# Mutating a nanobody against the FMN reductase NtaB

The target was the FMN reductase (NADH) NtaB from Alphaproteobacteria.

Target sequence: MSEQAQIFDPAEADPRSFRDALGKFATGVTVITCMTPTGPIGITANSFASLSLTPPLVLWSPAKRSSRYPFYVAADYFAIHVLGAGQAALSSGFARSGDAFGAIDWRESAHRTPLIEGCLSRFECRNIAQHDGGDHTVVIGQVIEVETRDGAPLIFSAGQFGTFDG

Starting nanobody, numbered sequentially along the chain: EVQLVESGGGLVQAGGSLRLSCVASGITISDHALAWYRQPPGNERDWVATIKNDNKLYADSVKGRFTVSRDNAKNTLYLQMNSLEPEDTATYYCWDFRSMIWGQGTLVTVSS

Predicted starting complex, target first:
């Protein structure tokens, strides 16, 4: 009957408590790609958000502790791939390794951005701004090309994958 | 016509210091992201450091010992390498993220 809400100051509590509270907000799942001097990389992320329609802007936030962080901050172009419900393996691959391109269908754009084929939506972006966000950097992209198709999204909530049944 | 030319490599004793330079021509690098990479003998190129605007980023293996910087008036990227270890022996390359070109490399040998 009486389940109490948890109330805490995130600066004083175990950092996991704040992360768990944030996880109540269900998201889609993305893989974000860019080109590096040694080849293409990708990273699984759920920090994607829209920002502006005019001009067409989006954002996401790489963690400064990630080994892939320096490349995303430095790259002039990147692509954000919204994953479909059947693409959990792609999500897991790029969560573990930036070099999970070997078993997937991908190509380079005119700007040499790695583009993964078959995703629900794909946004090729010019990297136009980077703002300090504490232990993350907010990267703002201006969308220069969109590919999109019908399908159900891959959903992430409370540390688990799911689907949307509408 | 765009070129990056590294210099400053050489033989140095462990614990010593070197300063590498990378001079750019055919481009102005002031707003570019630039990086240093190194390739140890018989191994792949490894990222060392990146500079973009005021942000400086370092690989864990060099953090605290190496400093990346640039002089926009001289169109030059630098890598100050202190407390050198034999594991730092490599050919060092600069990379420009905008033009996506490499320099020719400069060899650093750290003897024990």
């Amino acid at each position: 009957m009486s389940e109490q809400a948890q109330i805490f100051d995130p600066a004083e509590a175990d950092p996991r408590s704040f992360r768990d509270a944030l996880g109540k907000f269900a998201t889609g799942v993305t893989v974000i790609t860019c080109m590096t001097p040694t080849g293409p990389i990708g990273i699984t992320a759920n920090s994607f958000a829209s920002l502006s329609l005019t001009p067409p802007l989006v954002l996401w936030s790489p963690a400064k502790r990630s080994s892939r962080y320096p490349f995303y901050v430095a790259a002039d172009y990147f692509a954000i791939h919204v994953l479909g419900a059947g693409q959990a393996a792609l999500s897991s691959g790029f969560a573990r390794s930036g070099d999970a391109f070997g078993a997937i269908d991908w190509r380079e754009s005119a700007h040499r951005t790695p583009l993964i084929e078959g995703c629900l939506s794909r946004f090729e972006c010019r990297n136009i701004a980077q703002h300090d966000g504490g232990d993350h950097t907010v990267v703002i992209g201006q969308v220069i090309e969109v590919e999109t198709r019908d399908g159900a999204p891959l959903i992430f909530s409370a540390g688990q994958f799911g689907t949307f049944d509408g | 016509e765009v070129q990056l030319v590294e210099s400053g490599g050489g033989l140095v004793q462990a614990g010593g210091s070197l300063r590498l330079s990378c001079v750019a021509s055919g481009i102005t690098i002031s707003d570019h992201a630039l990086a240093w990479y190194r390739q140890p003998p018989g191994n792949e190129r490894d990222w060392v450091a990146t500079i973009k605007n005021d942000n400086k980023l370092y690989a864990d293996s060099v953090k605290g010992r190496f400093t990346v910087s640039r002089d926009n008036a001289k169109n030059t990227l630098y890598l100050q390498m202190n407390s050198l270890e034999p594991e730092d022996t490599a050919t060092y390359y600069c990379w420009d993220f905008r033009s996506m070109i490499w320099g020719q490399g400069t060899l650093v040998t750290v003897s024990s």

All structures and binding effects described here were computed, not measured.

## Round 1: Leu57Trp/Phe97Ser/Arg98Lys

Once Leu57Trp/Phe97Ser/Arg98Lys was introduced, predicted binding weakened. In the parent, here the starting nanobody, CDR2's Leu57 lay against the target's Tyr69 and Pro70. In CDR3, Phe97 covered target Pro37, Phe71 and Ala74, while Arg98 formed a salt bridge with target Asp76. The variant had no reliable pose, and no single mutation could be blamed.

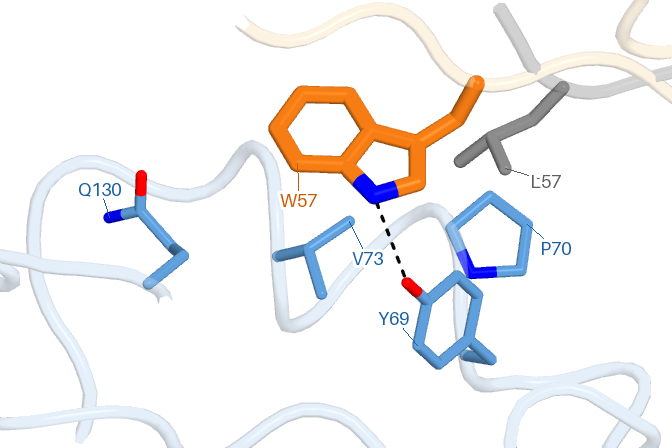
Leu57Trp near target Tyr69, Pro70, Val73 and Gln130, with the old side chain gray, the new one orange and target residues blue. In every panel, a dashed line is a polar contact in that particular model; the text follows the consensus of the predictions, so the two can differ.

## Round 2: Leu57Ala/Trp95Gln/Arg98Tyr

According to the structural model, Leu57Ala/Trp95Gln/Arg98Tyr decreased binding. The set shortened Leu57, removed the charge facing target Asp76, and put a polar amide where CDR3's Trp95 had met target Pro37. Any of these could have mattered, and the binder's placement became uncertain.

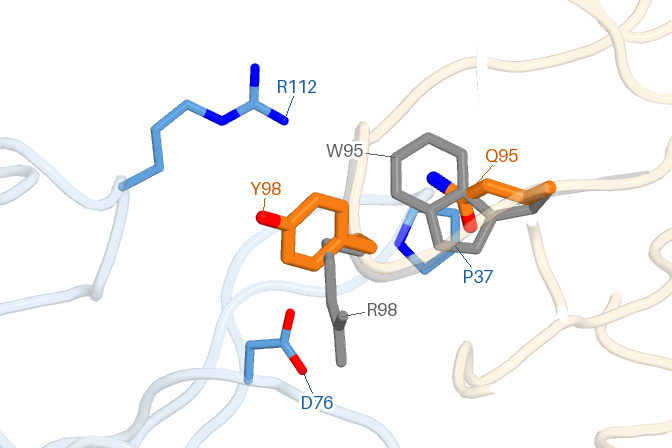
Arg98Tyr and Trp95Gln overlaid on the parent's pose, with target Pro37, Asp76 and Arg112.

## Round 3: Leu57Ala

Leu57Ala alone gave a predicted loss of affinity, with no dependable pose. A methyl group was probably too short to replace leucine's hydrophobic contact with Tyr69 and Pro70 on the target helix.

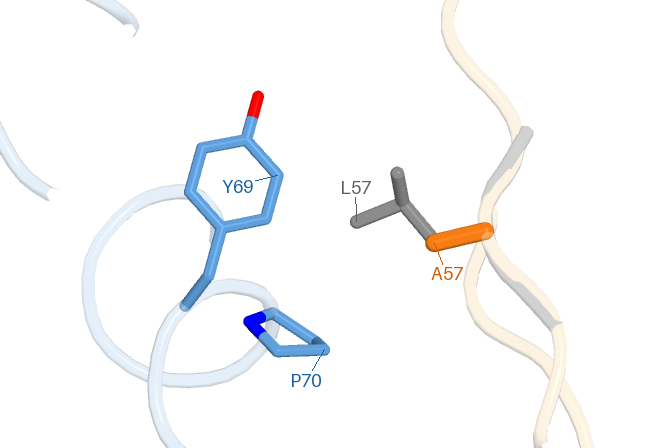
Leu57Ala overlaid on the parent's pose, with target Tyr69 and Pro70.

## Round 4: Ala33Phe

Grafting Ala33Phe onto the parent loosened its modelled grip. Ala33, in CDR1, had sat directly against target Ala74. The variant could not be placed with confidence, perhaps because such a close approach left no room for a phenyl ring.

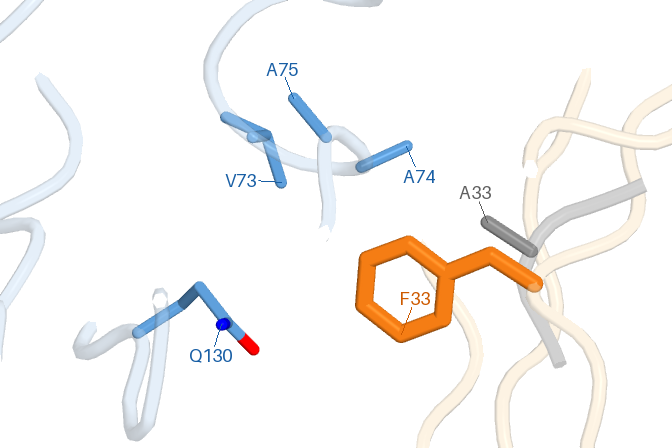
Ala33Phe with target Val73, Ala74, Ala75 and Gln130.

## Round 5: Asn53Ile/Trp95Gly/Phe97Ser

With Asn53Ile/Trp95Gly/Phe97Ser in place, the nanobody became a weaker binder in the prediction and lacked a settled pose. Asn53, in CDR2, had only grazed target Gln130. Stripping two aromatic rings from around target Pro37 seemed the likelier cause, though the effects could not be separated.

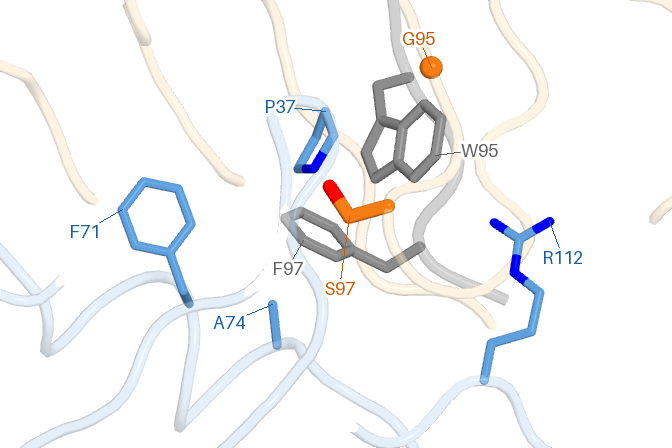
Phe97Ser and Trp95Gly overlaid on the parent's pose, with target Pro37, Phe71, Ala74 and Arg112.

## Round 6: Trp95Met/Phe97Tyr/Arg98Trp

The model indicated that Trp95Met/Phe97Tyr/Arg98Trp reduced binding. Methionine and tyrosine kept bulk at the positions that had faced target Pro37, but tyrosine added a hydroxyl, and tryptophan could not pair ionically with target Asp76. No trustworthy pose emerged to distinguish these possibilities.

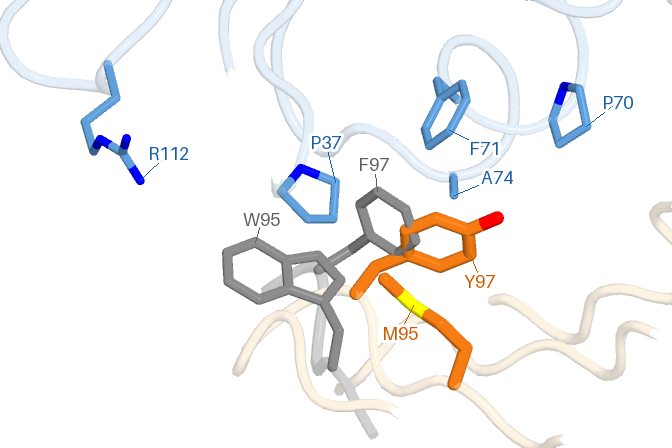
Phe97Tyr and Trp95Met with target Pro37, Pro70, Phe71, Ala74 and Arg112.

## Round 7: Arg98His

For Arg98His, the prediction was lower affinity and an ill-defined pose. Histidine is shorter than arginine and mostly uncharged at neutral pH, so it presumably could not sustain the salt bridge to target Asp76.

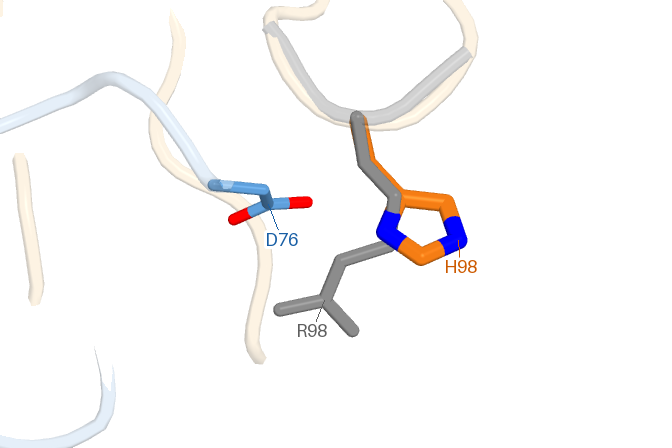
Arg98His overlaid on the parent's pose, with target Asp76.

## Round 8: Phe97Trp

Adding Phe97Trp to the parent greatly improved its predicted grip. The indole kept phenylalanine's contacts with target Pro37, Phe71 and Ala74 and extended to Thr36 and Ala75, although the binder's Lys52 lost its packing against target Gln130. In this background, the broader ring apparently covered the largely nonpolar patch more fully. The variant became the parent.

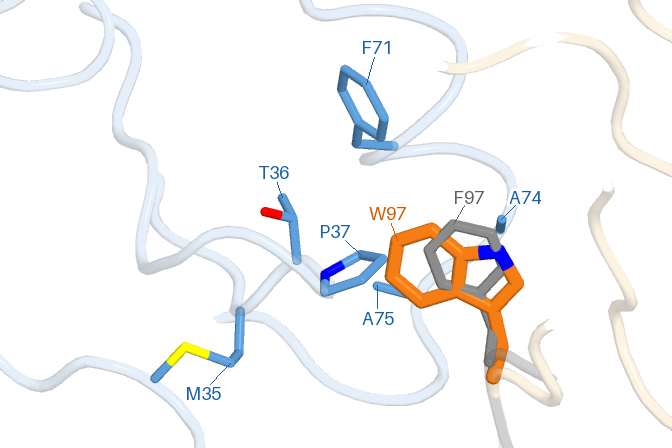
Phe97Trp with target Met35, Thr36, Pro37, Phe71, Ala74 and Ala75.

## Round 9: Thr50Arg/Trp97Phe/Arg98Tyr

Once Thr50Arg/Trp97Phe/Arg98Tyr was introduced, computed binding became much weaker, with no convincing pose. The set undid the previous mutation, removed the charge paired with target Asp76, and placed a long cation where CDR2's Thr50 had just brushed target Ala74. Each was a plausible contributor.

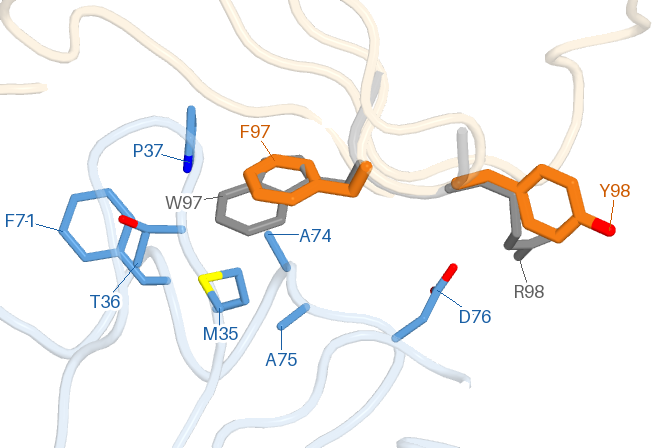
Trp97Phe and Arg98Tyr overlaid on the parent's pose, with target Met35 to Pro37, Phe71 and Ala74 to Asp76.

## Round 10: Asn53Gly/Leu57Met/Met100Phe

According to the model, Asn53Gly/Leu57Met/Met100Phe increased binding. Met57 retained target Tyr69 and Pro70 and also reached Val73, as a longer, flexible side chain might. Phe100, in CDR3, lay against target Met35 and Arg112, as methionine had, and neither residue at position 53 made a steady contact. The binder's Arg98 lost its packing on target Asp76 but kept the salt bridge. The credit could not be divided, and all three mutations were carried forward.

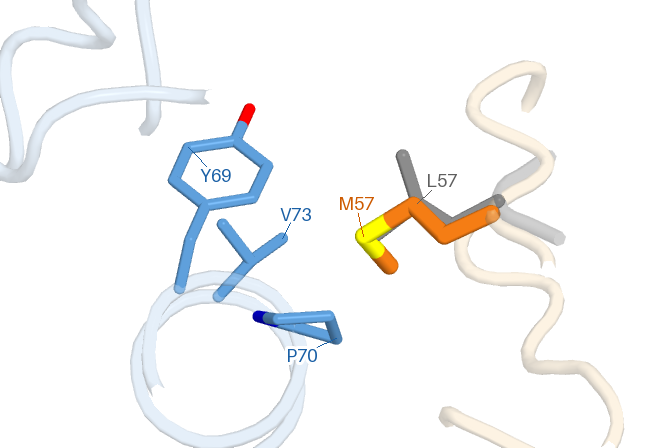
Leu57Met with target Tyr69, Pro70 and Val73.

## Round 11: Gly53Asn/Trp97Phe/Phe100Met

The variant Gly53Asn/Trp97Phe/Phe100Met showed a large predicted loss of affinity. Asn53 skimmed target Gln130 and Met100 kept Met35 and Arg112, but Phe97 held only Phe71 and Ala74, giving up Thr36, Pro37 and Ala75. That shrunken footprint may have contributed. These reversions left only Met57 changed from the start, so it could not sustain the gains alone.

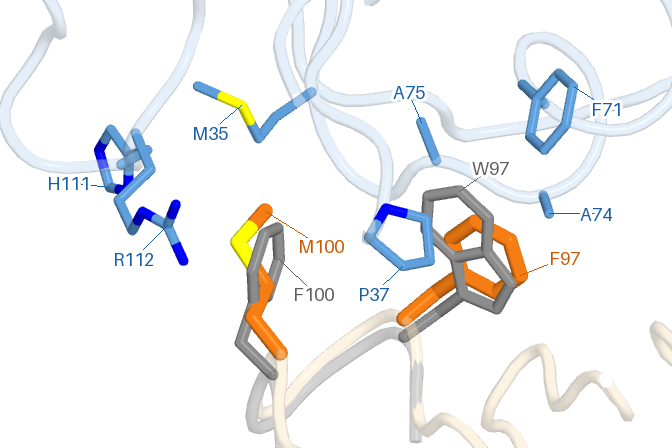
Trp97Phe and Phe100Met with target Met35, Pro37, Phe71, Ala74, Ala75, His111 and Arg112.

## Round 12: Thr50Tyr/Lys52Ser/Phe100Gln

Grafting Thr50Tyr/Lys52Ser/Phe100Gln onto the parent sharply loosened its predicted grip and left its placement unresolved. Lys52, in CDR2, had packed against target Val73 and hydrogen-bonded to its backbone, which serine was probably too short to reach. Tyrosine might also have crowded target Ala74, and glutamine removed the ring lying on Met35 and Arg112.

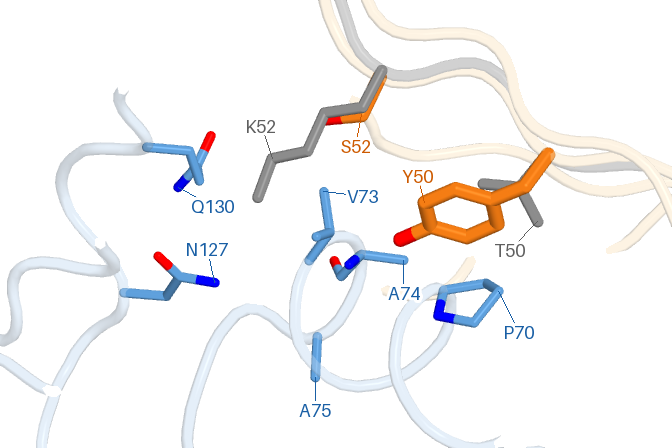
Lys52Ser and Thr50Tyr overlaid on the parent's pose, with target Pro70, Val73 to Ala75, Asn127 and Gln130.

## Round 13: Arg98Tyr

Once Arg98Tyr was introduced by itself, the nanobody was predicted to bind far more weakly. Tyrosine still rested against target Asp76, but the salt bridge was gone. Together with the histidine result, this suggested that the loop aspartate needed a positive partner, and that packing was no substitute.

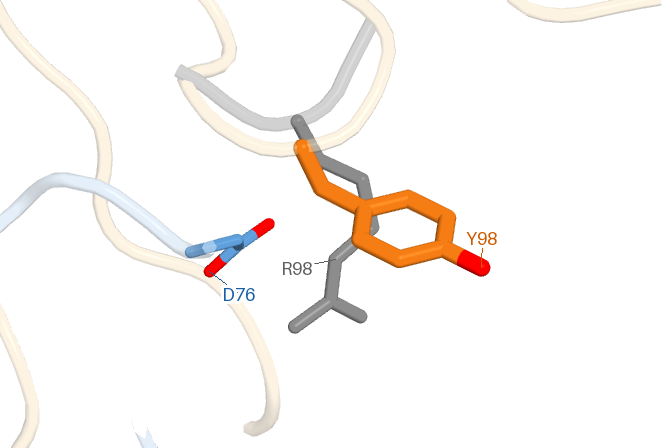
Arg98Tyr with target Asp76.

## Round 14: Trp95Val

In the structural model, Trp95Val increased binding. Valine still touched target Pro37, while the binder's framework Tyr37 gained target Thr38 and its Phe100 gained Thr36 and Pro37. The smaller side chain may have let the target loop settle closer to these neighbours. Earlier substitutions at 95 had all come with other mutations, so they had not shown that tryptophan was needed. This variant became the parent.

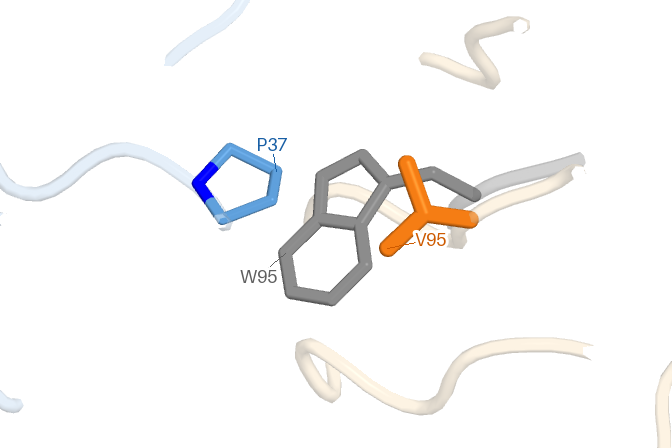
Trp95Val with target Pro37.

## Round 15: Lys52Tyr

Lys52Tyr brought a predicted drop in affinity. Lysine's backbone hydrogen bond to target Val73 and its packing on Val73 and Ala74 gave way to glancing contacts with Val73 and Gln130. The binder's Ala33 also lost target Ala74, and Trp97 lost Thr36 and Ala75, suggesting that the lysine had helped seat the surrounding interface.

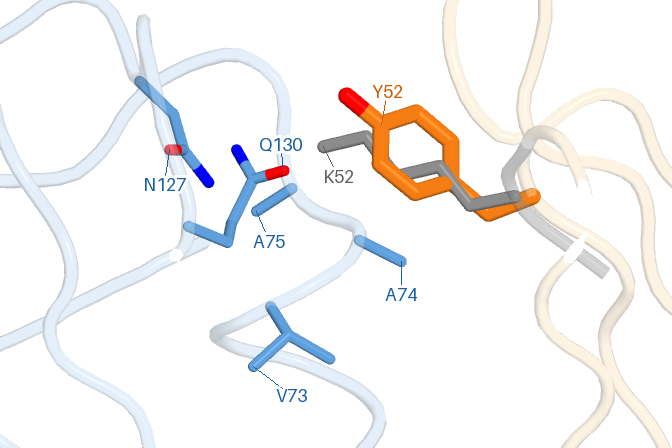
Lys52Tyr with target Val73 to Ala75, Asn127 and Gln130.

## Round 16: Trp97Phe

Grafting Trp97Phe onto the parent left its predicted grip about the same. Phenylalanine kept target Pro37, Phe71 and Ala74 but not Thr36 or Ala75. The contacts did not explain why this mattered so little after round 8, although the tighter packing that accompanied Val95 may have compensated. The parent kept Trp97.

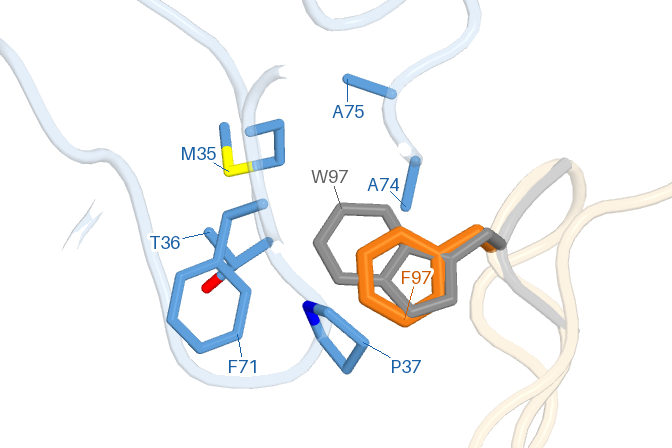
Trp97Phe with target Met35, Thr36, Pro37, Phe71, Ala74 and Ala75.

## The final design and what NtaB wants

The best design came from round 14 and carried Asn53Gly/Leu57Met/Trp95Val/Phe97Trp/Met100Phe. It was predicted to bind far better than the start, with a confidently modelled interface.

Final sequence: EVQLVESGGGLVQAGGSLRLSCVASGITISDHALAWYRQPPGNERDWVATIKGDNKMYADSVKGRFTVSRDNAKNTLYLQMNSLEPEDTATYYCVDWRSFIWGQGTLVTVSS

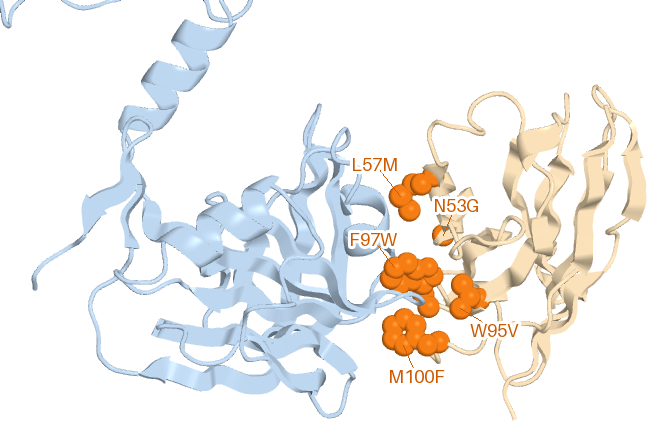
The final complex, with the target pale blue, the binder pale orange and side chains differing from the start as orange spheres.

The predictions favored hydrophobic packing around the target's Pro37 loop and the helix from Tyr69 to Ala74. Binder position 97 bridged these with an aromatic ring: tryptophan was far better early on, while phenylalanine did about as well in the final background. Valine outperformed tryptophan at 95, where the binder's Tyr37, Phe100 and Trp102 also surrounded target Pro37. Along the helix, the binder's framework Trp47 covered Pro70 and Phe71, position 57 suited leucine or methionine, and position 33 suited a small alanine. Gly53, Met57 and Phe100 were favored only as a set.

The predictions also favored two polar anchors on the binder: Arg98 paired with target Asp76, and Lys52 hydrogen-bonded to the backbone of target Val73. They argued against trading either for an aromatic ring, adding bulk at 33, or cutting 57 back to alanine.